# A two-helix minibinder against a YCII-related protein

Target, a YCII-related domain-containing protein from Alphaproteobacteria: MLFSVLIYASEDFIDALSPEEHSALLKKHGAFHEHTKANRNFAAATKLMSTGTSVTVSKDSEDFVVTDGPFAETKEQFMGFYLLDCATLEEAIEAVKILPLDHGRIEIRPVEFFEGADFKNAERMVINAS

Starting binder, 88 residues: NEIEEELIELLEMIEDQYDTFRFQMYFIMEMLRRFYKYNERNGDDDDEEEEEVAEELEELMEELEEKLEELIELMEEYMELLEELENQ

Predicted structure:
Amino acid sequence: MLFSVLIYASEDFIDALSPEEHSALLKKHGAFHEHTKANRNFAAATKLMSTGTSVTVSKDSEDFVVTDGPFAETKEQFMGFYLLDCATLEEAIEAVKILPLDHGRIEIRPVEFFEGADFKNAERMVINAS
Amino acid sequence: NEIEEELIELLEMIEDQYDTFRFQMYFIMEMLRRFYKYNERNGDDDDEEEEEVAEELEELMEELEEKLEELIELMEEYMELLEELENQ
């Protein structure tokens, strides 16, 4: 069964971390990746750039409106997600305990529908410079 | 045939190991990017932080080398099995 692992954290708090603190956070994500790969649970990972790079598209009457930033100001921002293929929700919960939870929250939600396509460059992993 | 099935399994293992290697590369790049950003804010006066980053980088590079060695071993197994199939 496919589960979404939705990661929320404060961008301001993450930006304030020292290099050592940030490296410790990344090591937990590395451990999670290795664990879920070894157990054949890993399906996908996405890390988003900051909310400062986003735009929001909406419709006001008949017009499309494009505004800078996320659709709302929040205490914690959506940082990215994993997709896990697990036999049970309990298996997904146990895997998620590896992730850094000190300064954010993770919502696990079953996926109703998933379809993926190959990237244009036939890459399995896309890394953009920022 | 059994050899062909083993080749398919090895290719899947090679793909997974390659993904793991590239994921580790991403962590190293992200750690370096954050360190450069930190130095721009705080200048070069934080020698203790530089030393801590260097120690972490060394650790990550050792892990990267291990992942690369494992990838090479899988590729060697694939080549040996492919040669075995061609000799049938």

The site covers the target's helical stretch from Ile14 to Lys37, plus Lys47 and a loop near the C-terminus. Binder helix 1 makes most of the starting contacts, while helix 2 runs past target Pro19, Ser23 and Lys27. All structures and outcomes here are computed, not measured. Each mutant is compared with the baseline, the best design so far.

## Target Met125 and Pro19

R22M replaces binder Arg22, which pairs with target Glu123 and rests on Met125. Predicted binding is likely equal to the baseline's, so Arg22 stays. Methionine keeps only the Met125 contact, suggesting that the salt bridge is dispensable.

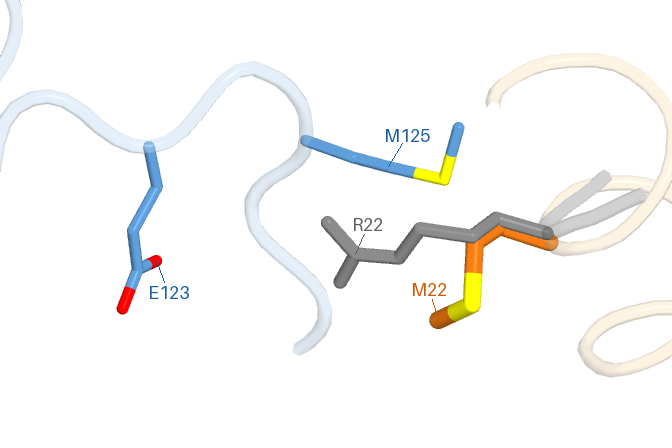
R22M beside target Glu123 and Met125, with the old side chain gray, the new one orange and target residues blue. Only one of the repeated predictions is pictured each time, with dashes for its possible hydrogen bonds; the text follows the consensus of the predictions, so the two can differ.

V53Y enlarges a helix 2 residue that sits against target Pro19. The predicted outcome is a large improvement, and this becomes the baseline. Tyrosine also meets Pro19, plausibly covering the proline ring better. Contacts shift elsewhere too: binder Met29 reaches target Ile127 and Met31 reaches His22, while binder Phe35 and Tyr38 leave Pro19.

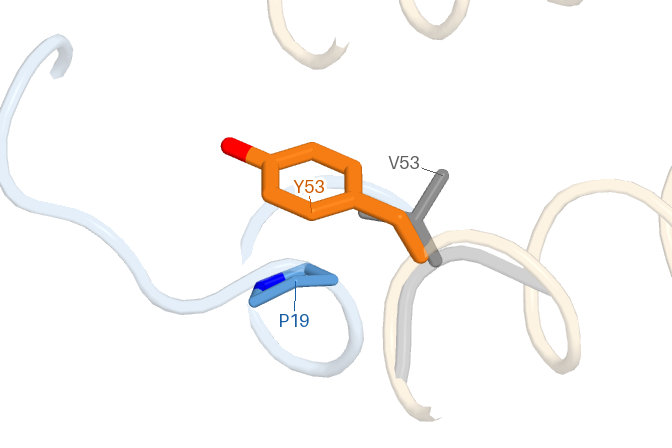
V53Y at target Pro19, with the old binder laid onto the new pose.

## The face of helix 1

T20N/F27L alters binder Thr20, against target Glu34, and Phe27, against target Leu26, His29 and Gly30. The prediction flags an affinity gain, and both replacements carry forward. Asn20 adds a hydrogen bond to target His33. Leu27 touches only Leu26, while binder Phe23 picks up His29. The new bond or a less crowded fit could be responsible.

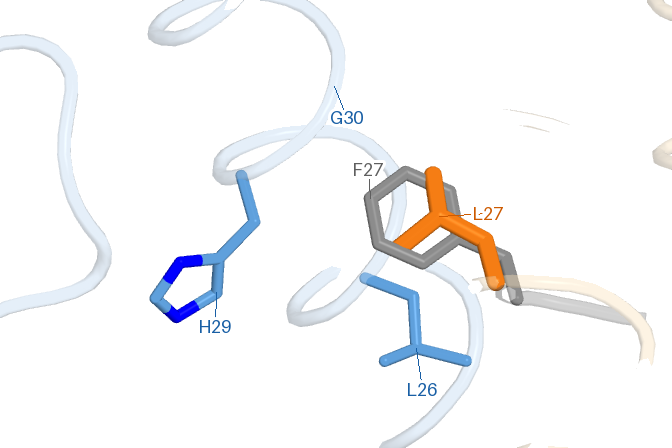
F27L with target Leu26, His29 and Gly30.

Consider M29E, at the binder methionine lying on target Ile127. Predicted affinity is neither raised nor lowered, and the baseline stands. Glutamate still reaches Ile127, perhaps because its methylene groups suffice.

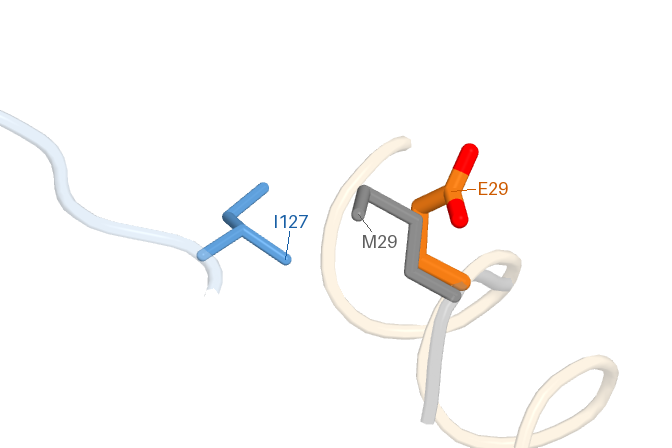
M29E beside target Ile127.

F23M/R34E changes binder Phe23, which covers target His29, Gly30 and His33, and Arg34, which hydrogen-bonds to the backbone of target Ile14, Asp15 and Leu17. The modelled complex shows impaired binding, and the pair is dropped. Met23 loses Gly30, and Glu34 keeps only a contact with target His22. A carboxylate cannot donate hydrogen bonds to backbone carbonyls and may repel Asp15, though Met23 could share the blame.

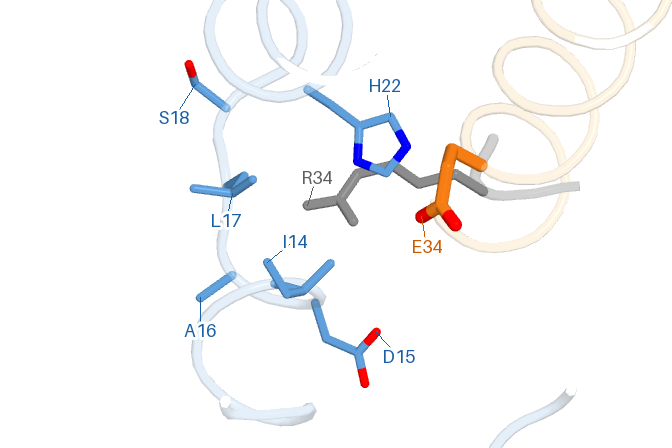
R34E with target Ile14 through Ser18 and His22.

## Polar contacts across both helices

R34K/E56H replaces the same arginine and binder Glu56, which lies along target Pro19, Glu20 and Ser23 and hydrogen-bonds to the serine. Predicted binding about matches the baseline's, and neither is kept. Lys34 still bonds to the Asp15 and Leu17 backbone, and His56 touches all three neighbours without the hydrogen bond. A donor at 34 and bulk at 56 may be enough.

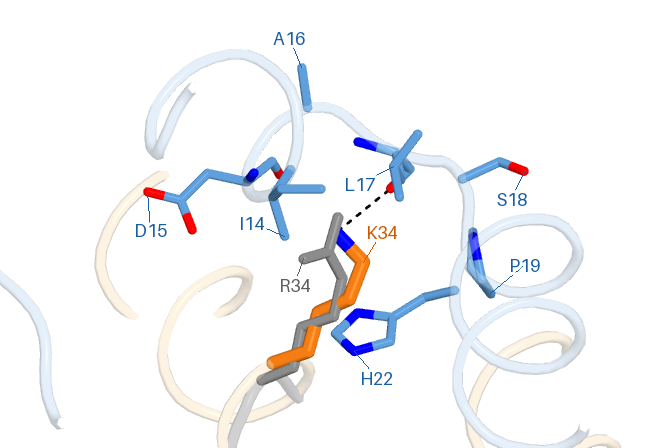
R34K with target Ile14 through Pro19 and His22.

E15Q/E56D neutralises binder Glu15, salt-bridged to target Arg124, and shortens Glu56. The predicted outcome is a large loss, so both are discarded. Gln15 has no lasting contact. Asp56 keeps Ser23 and pairs with target Lys27 but leaves Pro19 and Glu20, and binder Asn20 loses its contacts. Reduced coverage at 56 is a plausible cause, although it is not isolated.

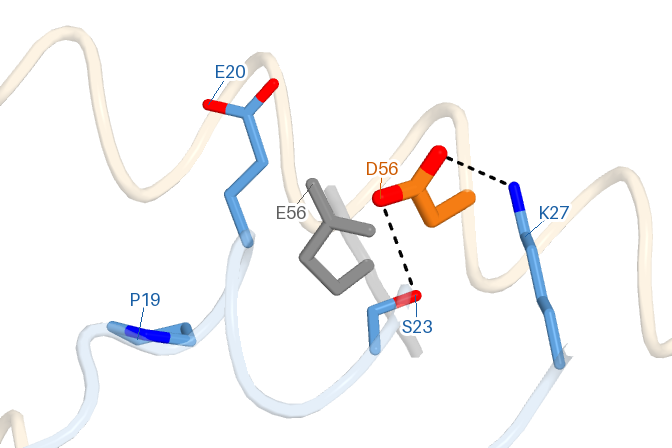
E56D with target Pro19, Glu20, Ser23 and Lys27.

D19E/L27Y enlarges binder Asp19, which bridges target Lys37 and Arg124, and Leu27, on target Leu26. The prediction flags a large affinity loss, and the baseline holds. Glu19 keeps Lys37 and reaches target His33 and Phe42 but gives up Arg124. Tyr27 bonds to the target's Gly30 backbone, while binder Phe23 loses His29. Despite the added contacts, either side chain may be too big.

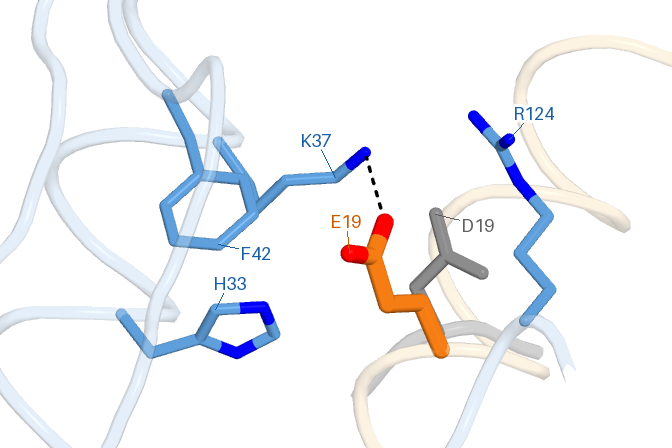
D19E among target His33, Lys37, Phe42 and Arg124.

Consider E59R/K67R, where binder Glu59 pairs with target Lys27 and Lys67 with target Glu34. Predicted affinity is lowered, and neither carries forward. Arg67 preserves its salt bridge, whereas Arg59 makes no stable contact. The charge reversal beside Lys27 is the likelier cause.

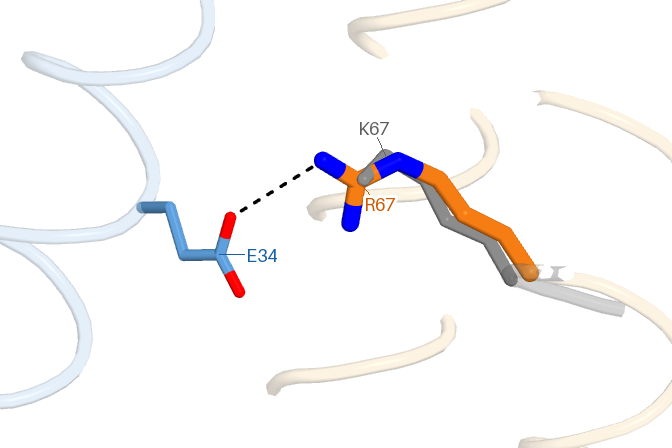
K67R opposite target Glu34.

R34H/E49K changes binder Arg34, with its three backbone partners, and Glu49, against target Pro19. The modelled complex shows improved binding and becomes the baseline. His34 keeps bonds to the target's Ile14 and Asp15 backbone, and Lys49 stays on Pro19. No contact is added to explain the gain. Lysine may suit the nearby acidic target Glu20, but neither replacement is tested alone.

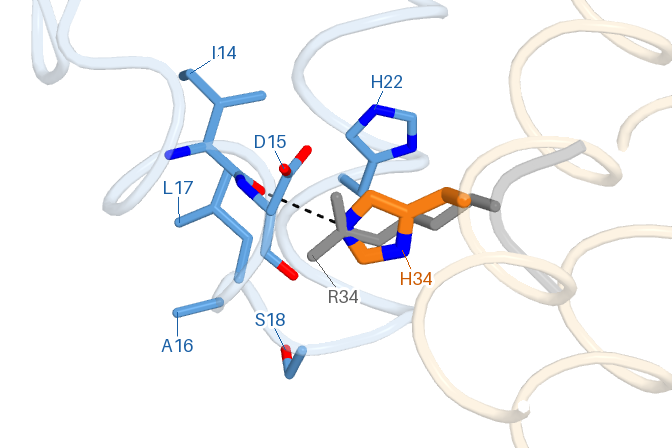
R34H with target Ile14 through Ser18 and His22.

## The Arg124 loop and the Pro19 helix

E15N/Y78F alters binder Glu15, now only grazing target Arg124, and Tyr78, which has no regular target contact. Binding is predicted to be worse than the baseline's, so both are dropped. Asn15 hydrogen-bonds to Arg124, and Phe78 stays off the target. These contacts do not explain the loss.

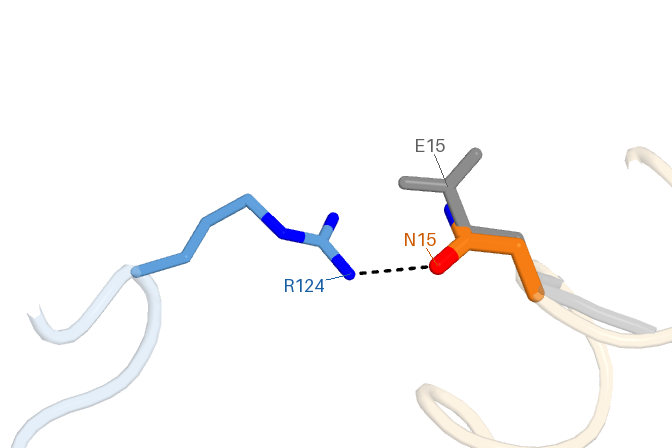
E15N beside target Arg124.

E56F puts a ring in place of the binder glutamate along target Pro19, Glu20 and Ser23. The predicted outcome is no change, and Glu56 stays. Phenylalanine covers the same residues without the Ser23 hydrogen bond, suggesting that reach matters more here than polarity.

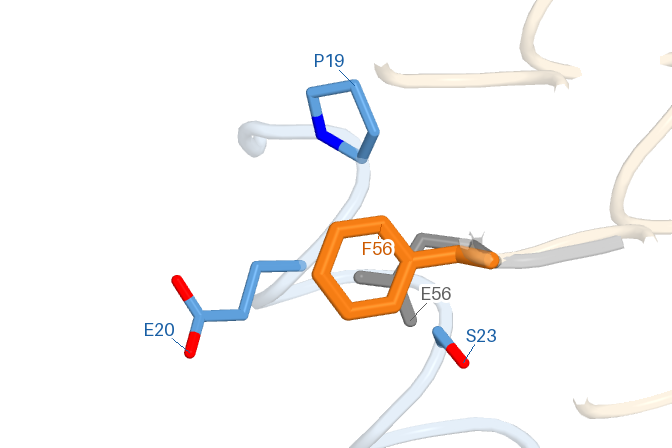
E56F against target Pro19, Glu20 and Ser23.

R22D/K49Q removes two positive binder residues, Arg22 on target Met125 and Lys49 on target Pro19. The prediction flags an affinity loss, and the pair is set aside. Both contacts persist, but binder Asp19 loses Arg124 and Tyr26 loses Ile127. Since neutral methionine was tolerated at 22, an acid near target Glu123 may be the problem, though Gln49 could contribute.

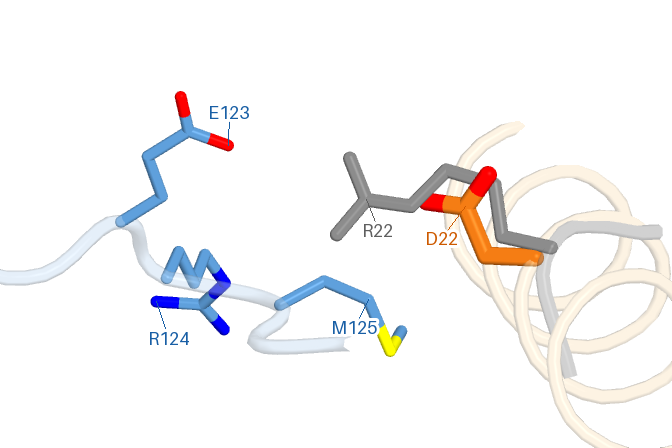
R22D with target Glu123, Arg124 and Met125.

Consider E15N/M31L, involving binder Glu15 at the edge of target Arg124 and Met31, against target Pro19, His22, Ser23 and Leu26. Predicted affinity neither rises nor falls, leaving the baseline in place. Asn15 only brushes Arg124, and Leu31 lightly touches Pro19, His22 and Leu26. Methionine's fuller packing appears not to be essential.

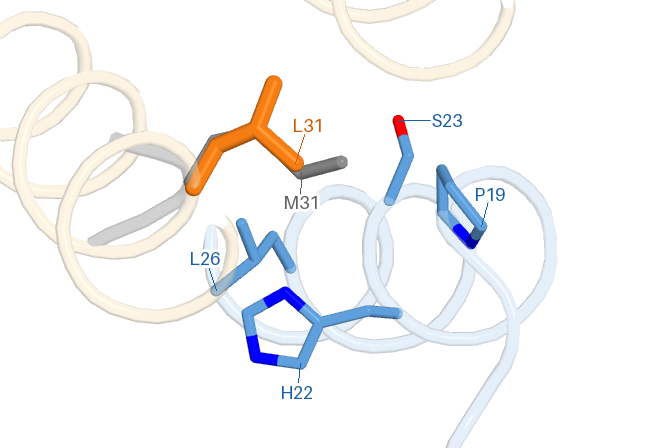
M31L with target Pro19, His22, Ser23 and Leu26.

E15N/E56F again replaces the binder glutamates near target Arg124 and Ser23. The modelled complex shows unchanged binding, and neither is adopted. Asn15 bonds to Arg124, and Phe56 packs as before. Asn15 thus seems harmless, which points indirectly to Y78F in the earlier loss.

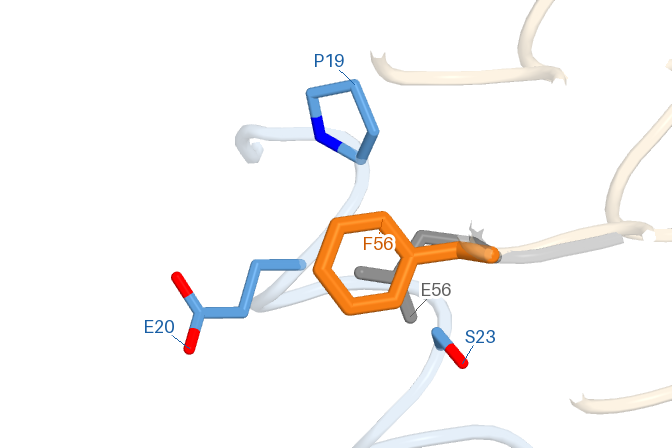
E56F with target Pro19, Glu20 and Ser23.

## The periphery and target His33

L82N changes a leucine near the binder's C-terminus with no sustained target contact. Predicted binding is likely equal to the baseline's, and Leu82 stays. Asparagine also lies away from the target, which probably explains the indifference.

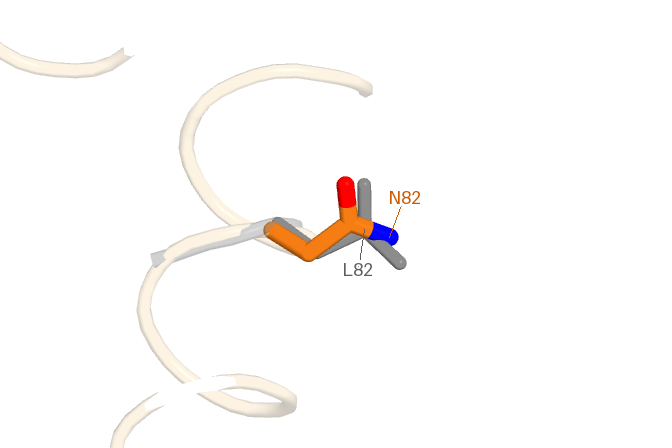
L82N, with no target residue close enough to draw.

E2P/E63K replaces binder Glu2, off the interface, and Glu63, which skims target Lys27. The predicted outcome is no change, and neither is kept. Pro2 remains clear of the target, while Lys63 lies against Lys27. Flexible lysines can presumably hold their charges apart here.

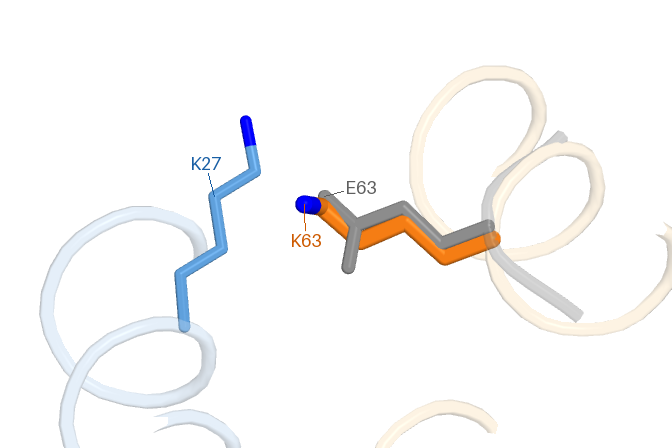
E63K beside target Lys27.

N20D/Y53N alters binder Asn20, which bonds to target His33 and touches Glu34, and Tyr53, on target Pro19. The prediction flags an affinity loss, and both are dropped. Asp20 loses the hydrogen bond and only grazes His33 and Lys37. Asn53 still meets Pro19, but with less surface. Either could be responsible, and losing the ring fits the earlier V53Y result.

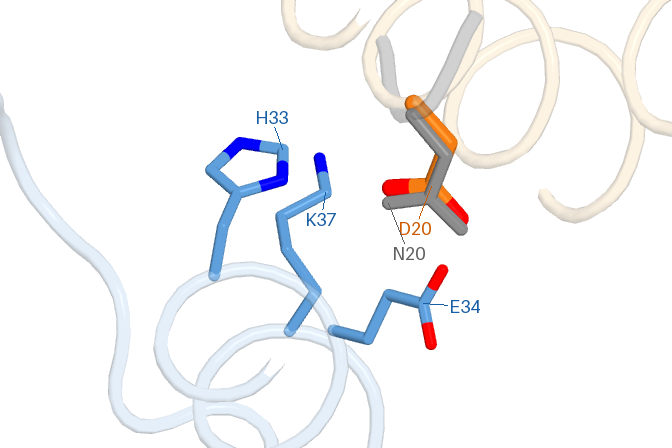
N20D with target His33, Glu34 and Lys37.

## What the target wants

The best design carries T20N/F27L/R34H/E49K/V53Y. It has a confidently modelled interface and is predicted to bind far better than the start.

Final binder: NEIEEELIELLEMIEDQYDNFRFQMYLIMEMLRHFYKYNERNGDDDDEKEEEYAEELEELMEELEEKLEELIELMEEYMELLEELENQ

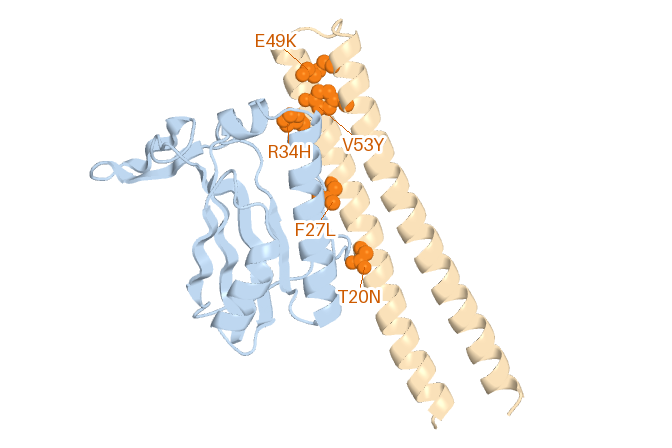
The final complex, with the target pale blue, the binder pale orange and side chains that differ from the start as orange spheres.

The predictions most clearly favor a large aromatic at binder position 53, over target Pro19, the only gain traced to a single replacement. Evidence from paired replacements favors a hydrogen-bond donor at 34 for the target backbone around Asp15, Asn20 facing target His33, a compact leucine at 27 on target Leu26, and lysine at 49. Position 56 appears to need enough length to span target Pro19 to Ser23, whether polar or aromatic.

The predictions also favor keeping binder Phe23 over target His29 to His33, Asp19 between target Lys37 and Arg124, and Glu59 opposite target Lys27. Binder positions 29, 31, 63 and 82 tolerate the replacements tried. The choices to avoid, each seen only within a losing pair, are chiefly acids at 20, 22 or 34, aspartate at 56, arginine at 59, a small side chain at 53, and extra bulk at 19 or 27.